Biochemist: The target is a type-1 domain of human thyroglobulin, the precursor of thyroid hormones, and the binder is an antibody Fv.

Target: PTTCEKSRTSGLLSSWKQARSQENPSPKDLFVPACLETGEYARLQASGAGTWCVDPASGEELRPGSSSSAQC

Starting design: VH: EVQLVESGGGLVKPGGSLRLSCAASGFTFSYFSMHWVRQTPEKRLEWVATINSDGSSTYFPDSVKGRFTISRDNAKNSLYLQMNSLRAEDTAVYYCARDVDLGGFPGLYDMDVWGQGTTVTVSS VL: DIVMTQTPLSLSVTPGQPASISCKSSQRLVPLYGLSLLNWYLQKPGQSPQLLIYYALYRESGVPDRFSGSGSGTDFTLKISRVEAEDVGVYYCMQTSKSPFTFGGGTKVEIK

Backbone model:
Amino acid sequence: PTTCEKSRTSGLLSSWKQARSQENPSPKDLFVPACLETGEYARLQASGAGTWCVDPASGEELRPGSSSSAQC
Amino acid sequence: EVQLVESGGGLVKPGGSLRLSCAASGFTFSYFSMHWVRQTPEKRLEWVATINSDGSSTYFPDSVKGRFTISRDNAKNSLYLQMNSLRAEDTAVYYCARDVDLGGFPGLYDMDVWGQGTTVTVSS
Amino acid sequence: DIVMTQTPLSLSVTPGQPASISCKSSQRLVPLYGLSLLNWYLQKPGQSPQLLIYYALYRESGVPDRFSGSGSGTDFTLKISRVEAEDVGVYYCMQTSKSPFTFGGGTKVEIK
């Protein structure tokens, strides 16, 4: 499994645990990385807080501190 | 205090109909997919139906497809199972169960909370 | 349909001794997002089923750490390191890898 796929699995398990708690946040507010069919990160990532662009190989955010929603 | 309470079970003749309800409390119902699972007199567990959190997708095994309908009313925190053309082999305890719906990641089901069950007996 | 076969059908265990329950699928359970879609439930006498282990490996909140799950593909195991009186009941595995979702036939655990 790729770095993205490992991060996605970890994020899903964490999100599952949080969403089932009695103080469950909206599932849309939980972050799970999006992976391409190739196993690399999708260039556009999203959470309830917004969207941002990442490097497909590393998953590191591109153009941090942009004043607007990310374009990829 | 997450709680699921089924009701509507009873005795019905073959070919008859019955509507089961499941009342949910203690959690945000609209965040969860819901399932019906039944337990036969021989104690076998059988999946019966699944509905996603907004009701847009439903799923059934071939054994009940076309005879059973699953629905939900998120404003009333309620899940329903309409059972038509009932057969003796539909005799079982019917449970509802929940699953969090992580919208972009369908197909992950653990059924973490089940109700107490309601008994349906189909007999002449 | 995927047939889930549990062995043994029943198990009589001396308190404090380990127990092991096998669940084998008739087809490989293809992982989804890296997770094996195989769950374990306990139905204590007079109760509804309760989740013990989800996605083959992970203990549900409140489940004692003497319970552990393992396996992948077609072969899955639930282990109880030291059986206690409250562990009595029927254990079921369930797969949700492929519709229709199917359960094993159950393993009854009792204290001898």
């Amino acid at each position: 499994p790729t770095t993205c796929e490992k991060s996605r699995t970890s994020g899903l398990l964490s999100s599952w645990k949080q969403a089932r708690s009695q103080e469950n946040p909206s599932p849309k507010d939980l972050f799970v990385p999006a992976c391409l069919e190739t196993g690399e990160y999708a260039r556009l990532q999203a959470s309830g807080a917004g969207t941002w662009c990442v490097d497909p190989a590393s998953g590191e955010e591109l153009r941090p501190g942009s004043s607007s929603s990310a374009q990829c | 205090e997450v709680q699921l309470v089924e009701s509507g079970g009873g005795l019905v003749k073959p070919g008859g109909s019955l509507r089961l309800s499941c009342a949910a409390s203690g959690f945000t119902f609209s965040y969860f997919s819901m399932h019906w699972v039944r337990q036969t007199p021989e104690k076998r567990l059988e999946w019966v139906a699944t509905i996603n959190s907004d009701g847009s997708s439903t799923y059934f095994p071939d054994s009940v497809k076309g005879r059973f309908t699953i629905s939900r009313d998120n404003a009333k925190n309620s899940l329903y199972l309409q059972m038509n053309s009932l057969r003796a082999e539909d005799t079982a305890v019917y449970y509802c169960a929940r699953d969090v719906d992580l919208g972009g990641f369908p197909g992950l089901y653990d059924m973490d909370v089940w109700g107490q069950g309601t008994t349906v007996t189909v007999s002449s | 349909d995927i047939v889930m076969t549990q062995t043994p059908l029943s198990l009589s265990v001396t308190p404090g001794q380990p127990a092991s329950i096998s669940c084998k699928s008739s087809q490989r359970l293809v992982p989804l997002y890296g997770l094996s879609l195989l769950n374990w439930y306990l139905q204590k006498p007079g109760q509804s089923p309760q989740l013990l282990i989800y996605y083959a490996l992970y203990r549900e909140s409140g489940v004692p750490d003497r319970f552990s799950g393992s396996g992948s593909g077609t072969d899955f195991t639930l282990k109880i390191s030291r059986v206690e009186a409250e562990d009595v009941g029927v254990y079921y595995c369930m797969q949700t890898s492929k519709s229709p979702f199917t359960f094993g036939g159950g393993t009854k655990v009792e204290i001898k």

What is the site like?

Structural biologist: It is a largely helical surface bordered by loops, mixing hydrophobic and charged side chains. Every structure and outcome we discuss is computed, not measured. H: and L: mark the binder's heavy and light chains, and target residues have no prefix. Numbering is sequential along each chain.

Biochemist: What does H:F105Y do?

Structural biologist: H:Phe105, in CDR-H3, rests against Arg8, Leu12 and Val32. The variant roughly matches the start in silico, so the start remains the parent, the best design so far. Tyrosine keeps Leu12 and Val32, while both it and L:Tyr33 lose Arg8. The hydroxyl seems to add little.

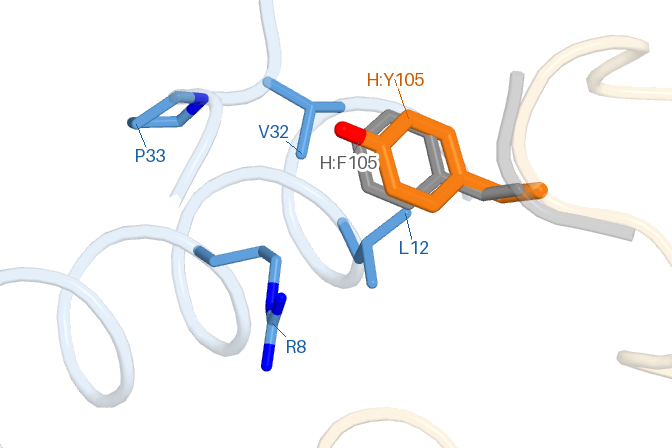
H:F105Y with Arg8, Leu12, Val32 and Pro33, showing the old side chain in gray, the new in orange and target residues in blue. Dashes in these pictures mark polar contacts in a single prediction; only those that persist from model to model count as bonds in the text.

Biochemist: And H:R98D?

Structural biologist: H:Arg98, at the base of CDR-H3, only grazes Arg20. This variant underperforms badly in silico and is dropped. An acid might seem to suit Arg20, but no reliable pose emerges. The binder's arginine may support the loop's shape, though the contacts cannot establish that.

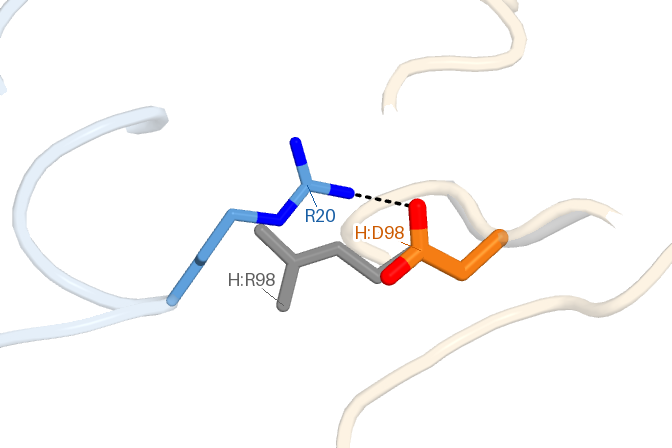
H:R98D and Arg20, with the old binder laid onto the new pose.

Biochemist: What about L:E60W?

Structural biologist: L:Glu60, in CDR-L2, forms a salt bridge with Arg20. In silico, tryptophan underperforms by a wide margin, and the parent stays. The binder's placement becomes uncertain. Losing the charge, adding a bulky ring, or both could be responsible.

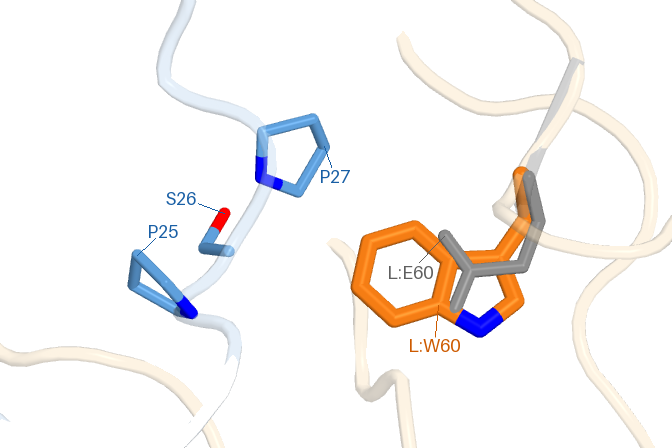
L:E60W with Pro25, Ser26 and Pro27, the old binder superimposed on the new pose.

Biochemist: How do H:N52S and H:D99N fare together?

Structural biologist: H:Asn52, in CDR-H2, has no consistent target contact, and H:Asp99, in CDR-H3, just brushes Trp16. The pair underperforms in silico and is set aside. There is no dependable pose to explain why, and this variant cannot separate the changes.

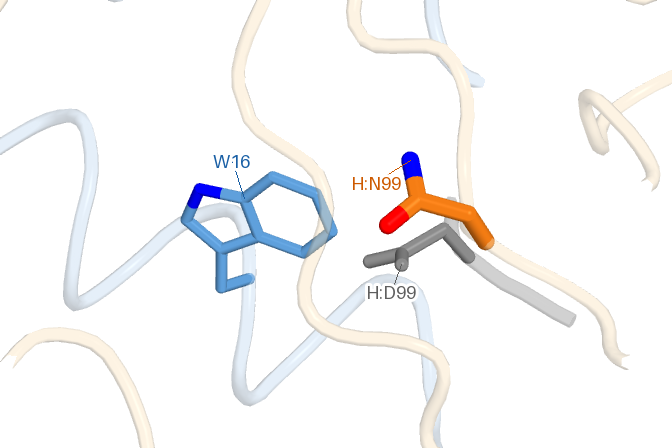
H:D99N with Trp16.

Biochemist: Suppose H:F105Y is combined with L:G34L.

Structural biologist: H:Phe105 meets Arg8, Leu12 and Val32, while L:Gly34, in CDR-L1, scarcely reaches Thr9. The combination outperforms the parent in silico, and both changes carry forward. Tyrosine keeps the same partners, and L:Leu34 lies against Pro1, Glu5 and Lys6. L:Tyr55 also shifts from Trp16 to Leu13. Since H:F105Y alone is neutral, leucine probably supplies the gain, covering surface that glycine, with no side chain, cannot.

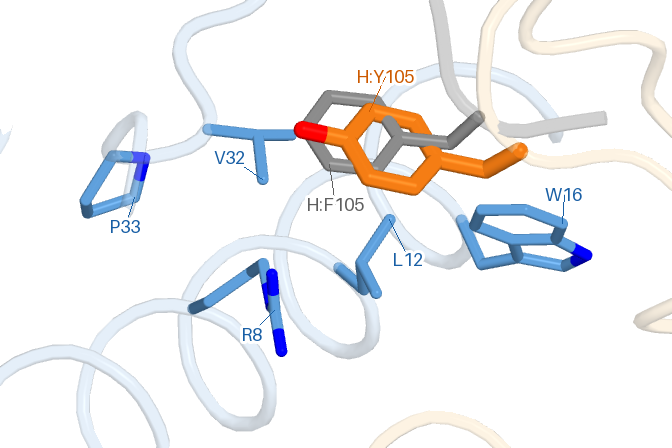
H:F105Y with Arg8, Leu12, Trp16, Val32 and Pro33.

Biochemist: What happens with L:E60D?

Structural biologist: This shortens the acid that pairs with Arg20. It slightly outperforms the parent in silico and is kept. Aspartate has no persistent target contact in this model, so the contacts don't explain the gain. Unlike tryptophan, it preserves the charge without adding bulk.

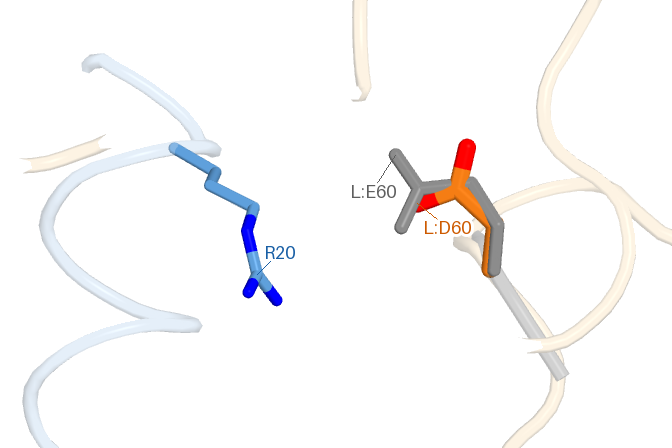
L:E60D with Arg20.

Biochemist: And L:Y33E with L:L35I?

Structural biologist: Both sit in CDR-L1. L:Tyr33 leans on Arg8 and Leu12 and makes a backbone hydrogen bond to Thr9, while L:Leu35 touches Thr9 and Leu13. The variant underperforms severely in silico, so neither is kept. No trustworthy pose remains. Glutamate would cover Leu12 poorly, and isoleucine's branching might fit differently, but the blame cannot be apportioned.

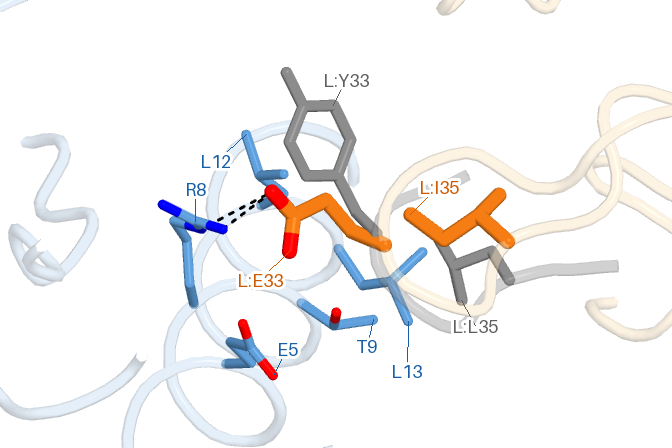
L:Y33E and L:L35I with Glu5, Arg8, Thr9, Leu12 and Leu13.

Biochemist: How does H:Y105L compare?

Structural biologist: In this parent, H:Tyr105 contacts Leu12 and Val32. Leucine underperforms in silico, so tyrosine stays. The new side chain keeps Val32 but trades Leu12 for Trp16. H:Pro106 picks up Leu12, among other added contacts, and L:Leu34 loses Lys6. With phenylalanine and tyrosine about equal, this patch appears to prefer a broad aromatic ring.

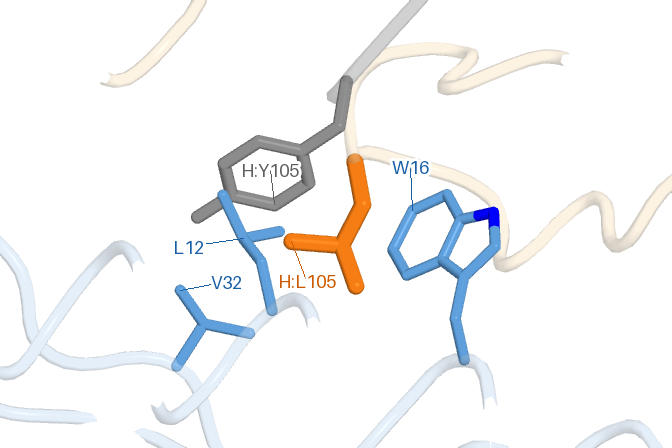
H:Y105L with Leu12, Trp16 and Val32.

Biochemist: What does H:D99N do alone?

Structural biologist: H:Asp99 has no stable target contact here. The variant underperforms slightly in silico and is not retained. Asparagine makes no stable contact either, but H:Leu108 loses Leu12 and L:Tyr55 loses Leu13, while H:Val100 gains Pro27 and H:Asp110 hydrogen-bonds to Trp16. Removing the charge may subtly rearrange CDR-H3.

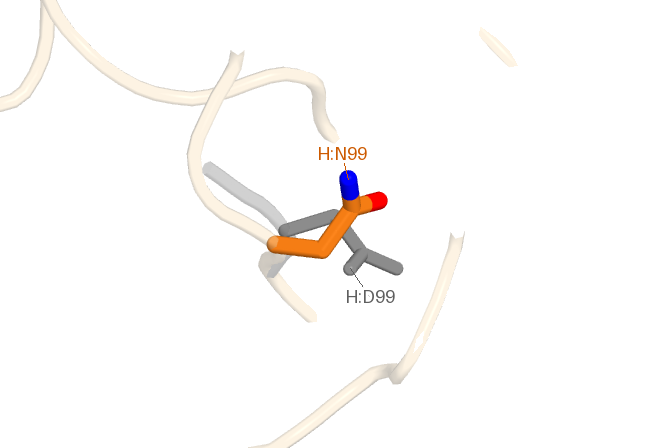
H:D99N, with no target residue close enough to draw.

Biochemist: What about L:Y33V?

Structural biologist: That replaces the tyrosine lying against Arg8 and Leu12, with its backbone bond to Thr9. In silico the variant greatly underperforms the parent, which stands. The pose is unreliable, but this change is isolated, suggesting that a small hydrophobic side chain cannot replace the ring's reach and flat surface.

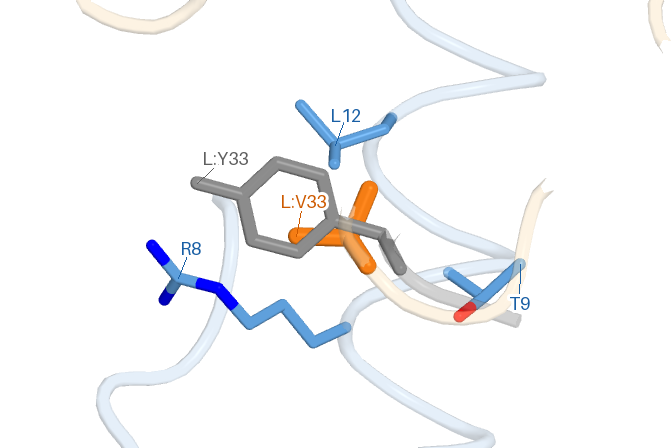
L:Y33V with Arg8, Thr9 and Leu12.

Biochemist: And H:F27N?

Structural biologist: H:Phe27, in CDR-H1, makes no regular contact with the target. The variant is about level in silico, leaving the parent in place. Asparagine skims Ala19, Arg20, Ser21 and Gln22. Hydrogen bonds appear from H:Glu1 to Gln22 and H:Tyr31 to Ser26, but such peripheral bonds may merely replace bonds to water.

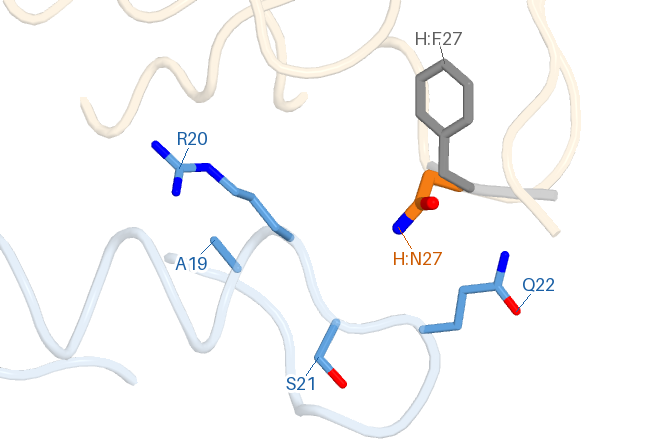
H:F27N with Ala19, Arg20, Ser21 and Gln22.

Biochemist: What comes of H:Y105I plus L:L34N?

Structural biologist: H:Tyr105 covers Leu12 and Val32, and L:Leu34 covers Pro1, Glu5 and Lys6. Together the changes underperform heavily in silico and are discarded. Isoleucine trades Val32 for Trp16, and asparagine only grazes Pro1 and Thr9. H:Leu102 also loses Trp16, and L:Leu35 loses Leu13. Poorer packing in both regions is a plausible cause, though neither change is isolated.

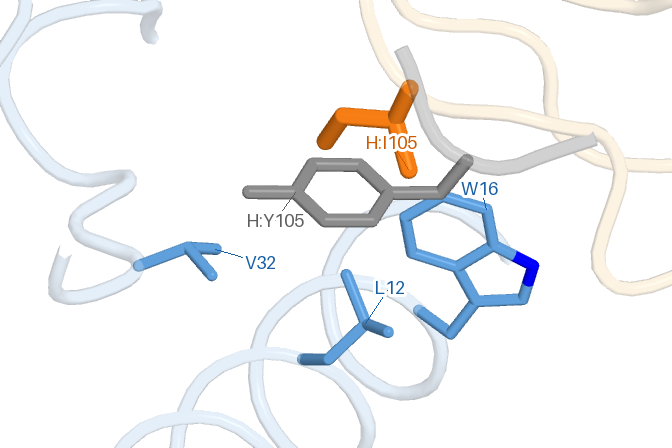
H:Y105I with Leu12, Trp16 and Val32.

Biochemist: How about H:D110V?

Structural biologist: H:Asp110, in CDR-H3, makes a salt bridge with Arg20. Valine outperforms it in silico, and this variant becomes the parent. H:Val110 settles against Trp16, which also gains H:Asp112 and L:Tyr54 while losing H:Leu102. Nonpolar packing around the indole ring seems to outweigh both the lost bridge and the new proximity of H:Arg98 to the like-charged Arg20, perhaps because other acids still pair with Arg20.

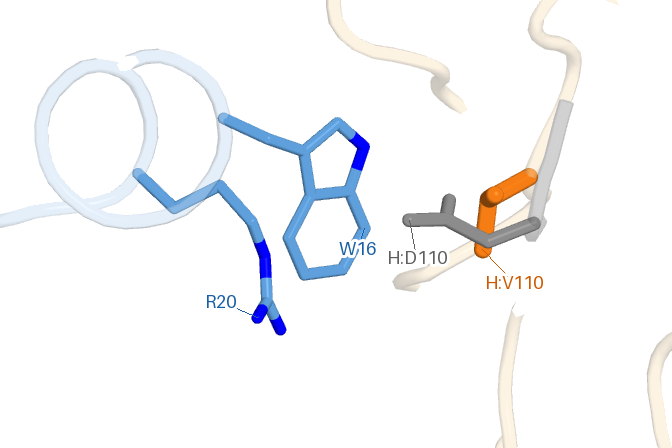
H:D110V with Trp16 and Arg20.

Biochemist: And H:T28H?

Structural biologist: H:Thr28, in CDR-H1, hydrogen-bonds to Asn24 through both backbone and side chain. Histidine makes little difference in silico and is not adopted. It keeps the backbone bond and exchanges the other for packing against Asn24, while H:Tyr105 loses Arg8. This looks like an even trade at a tolerant edge.

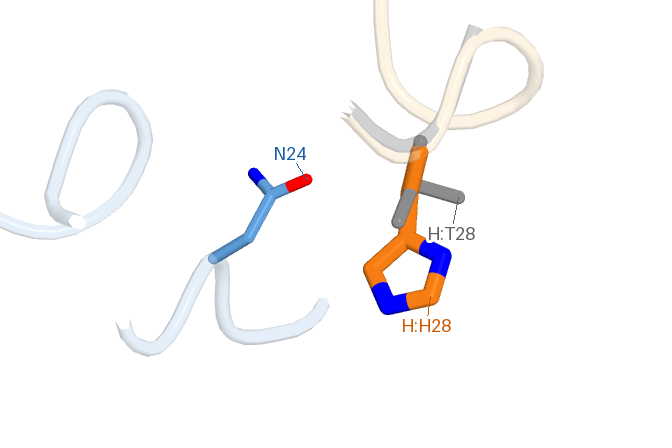
H:T28H with Asn24.

Biochemist: Which design is best overall?

Structural biologist: The one carrying H:F105Y, H:D110V, L:G34L and L:E60D. It far outperforms the start in silico, although its interface is predicted with only moderate confidence.

Final design: VH: EVQLVESGGGLVKPGGSLRLSCAASGFTFSYFSMHWVRQTPEKRLEWVATINSDGSSTYFPDSVKGRFTISRDNAKNSLYLQMNSLRAEDTAVYYCARDVDLGGYPGLYVMDVWGQGTTVTVSS VL: DIVMTQTPLSLSVTPGQPASISCKSSQRLVPLYLLSLLNWYLQKPGQSPQLLIYYALYRDSGVPDRFSGSGSGTDFTLKISRVEAEDVGVYYCMQTSKSPFTFGGGTKVEIK

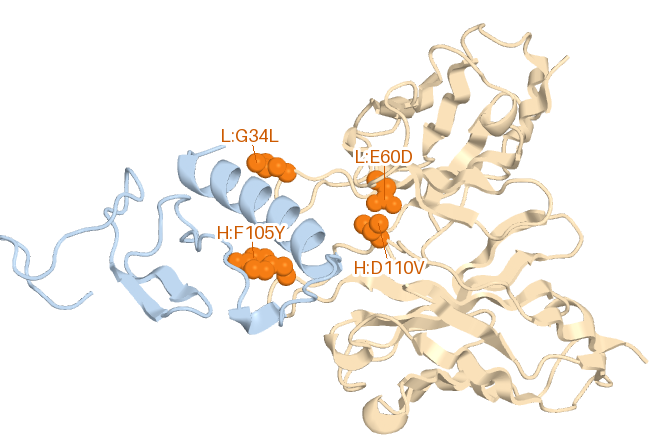
The whole final complex, with the target pale blue, the binder pale orange and side chains that differ from the start as orange spheres.

Biochemist: So what does this target want from a binder?

Structural biologist: The predictions favor nonpolar coverage of its helical face. That means aromatic rings around Arg8 and Leu12, with tyrosine at L:33 and tyrosine or phenylalanine at H:105. They also favor leucine at L:34, reaching Pro1, Glu5 and Lys6, and valine at H:110 against Trp16. H:Tyr31, H:Val100, H:Leu108, L:Leu35, L:Tyr55 and L:Tyr58 extend the modelled packing, though no variant isolates their roles.

Near Arg20, the favored design keeps acids: both H:Asp112 and L:Asp60 form salt bridges in the final model, although the latter is not seen consistently. The predictions argue against replacing the rings at L:33 or H:105 with smaller side chains, putting tryptophan at L:60, or reversing the charge of H:Arg98, and mildly against neutralizing H:Asp99. Residues that hardly meet the target can still matter.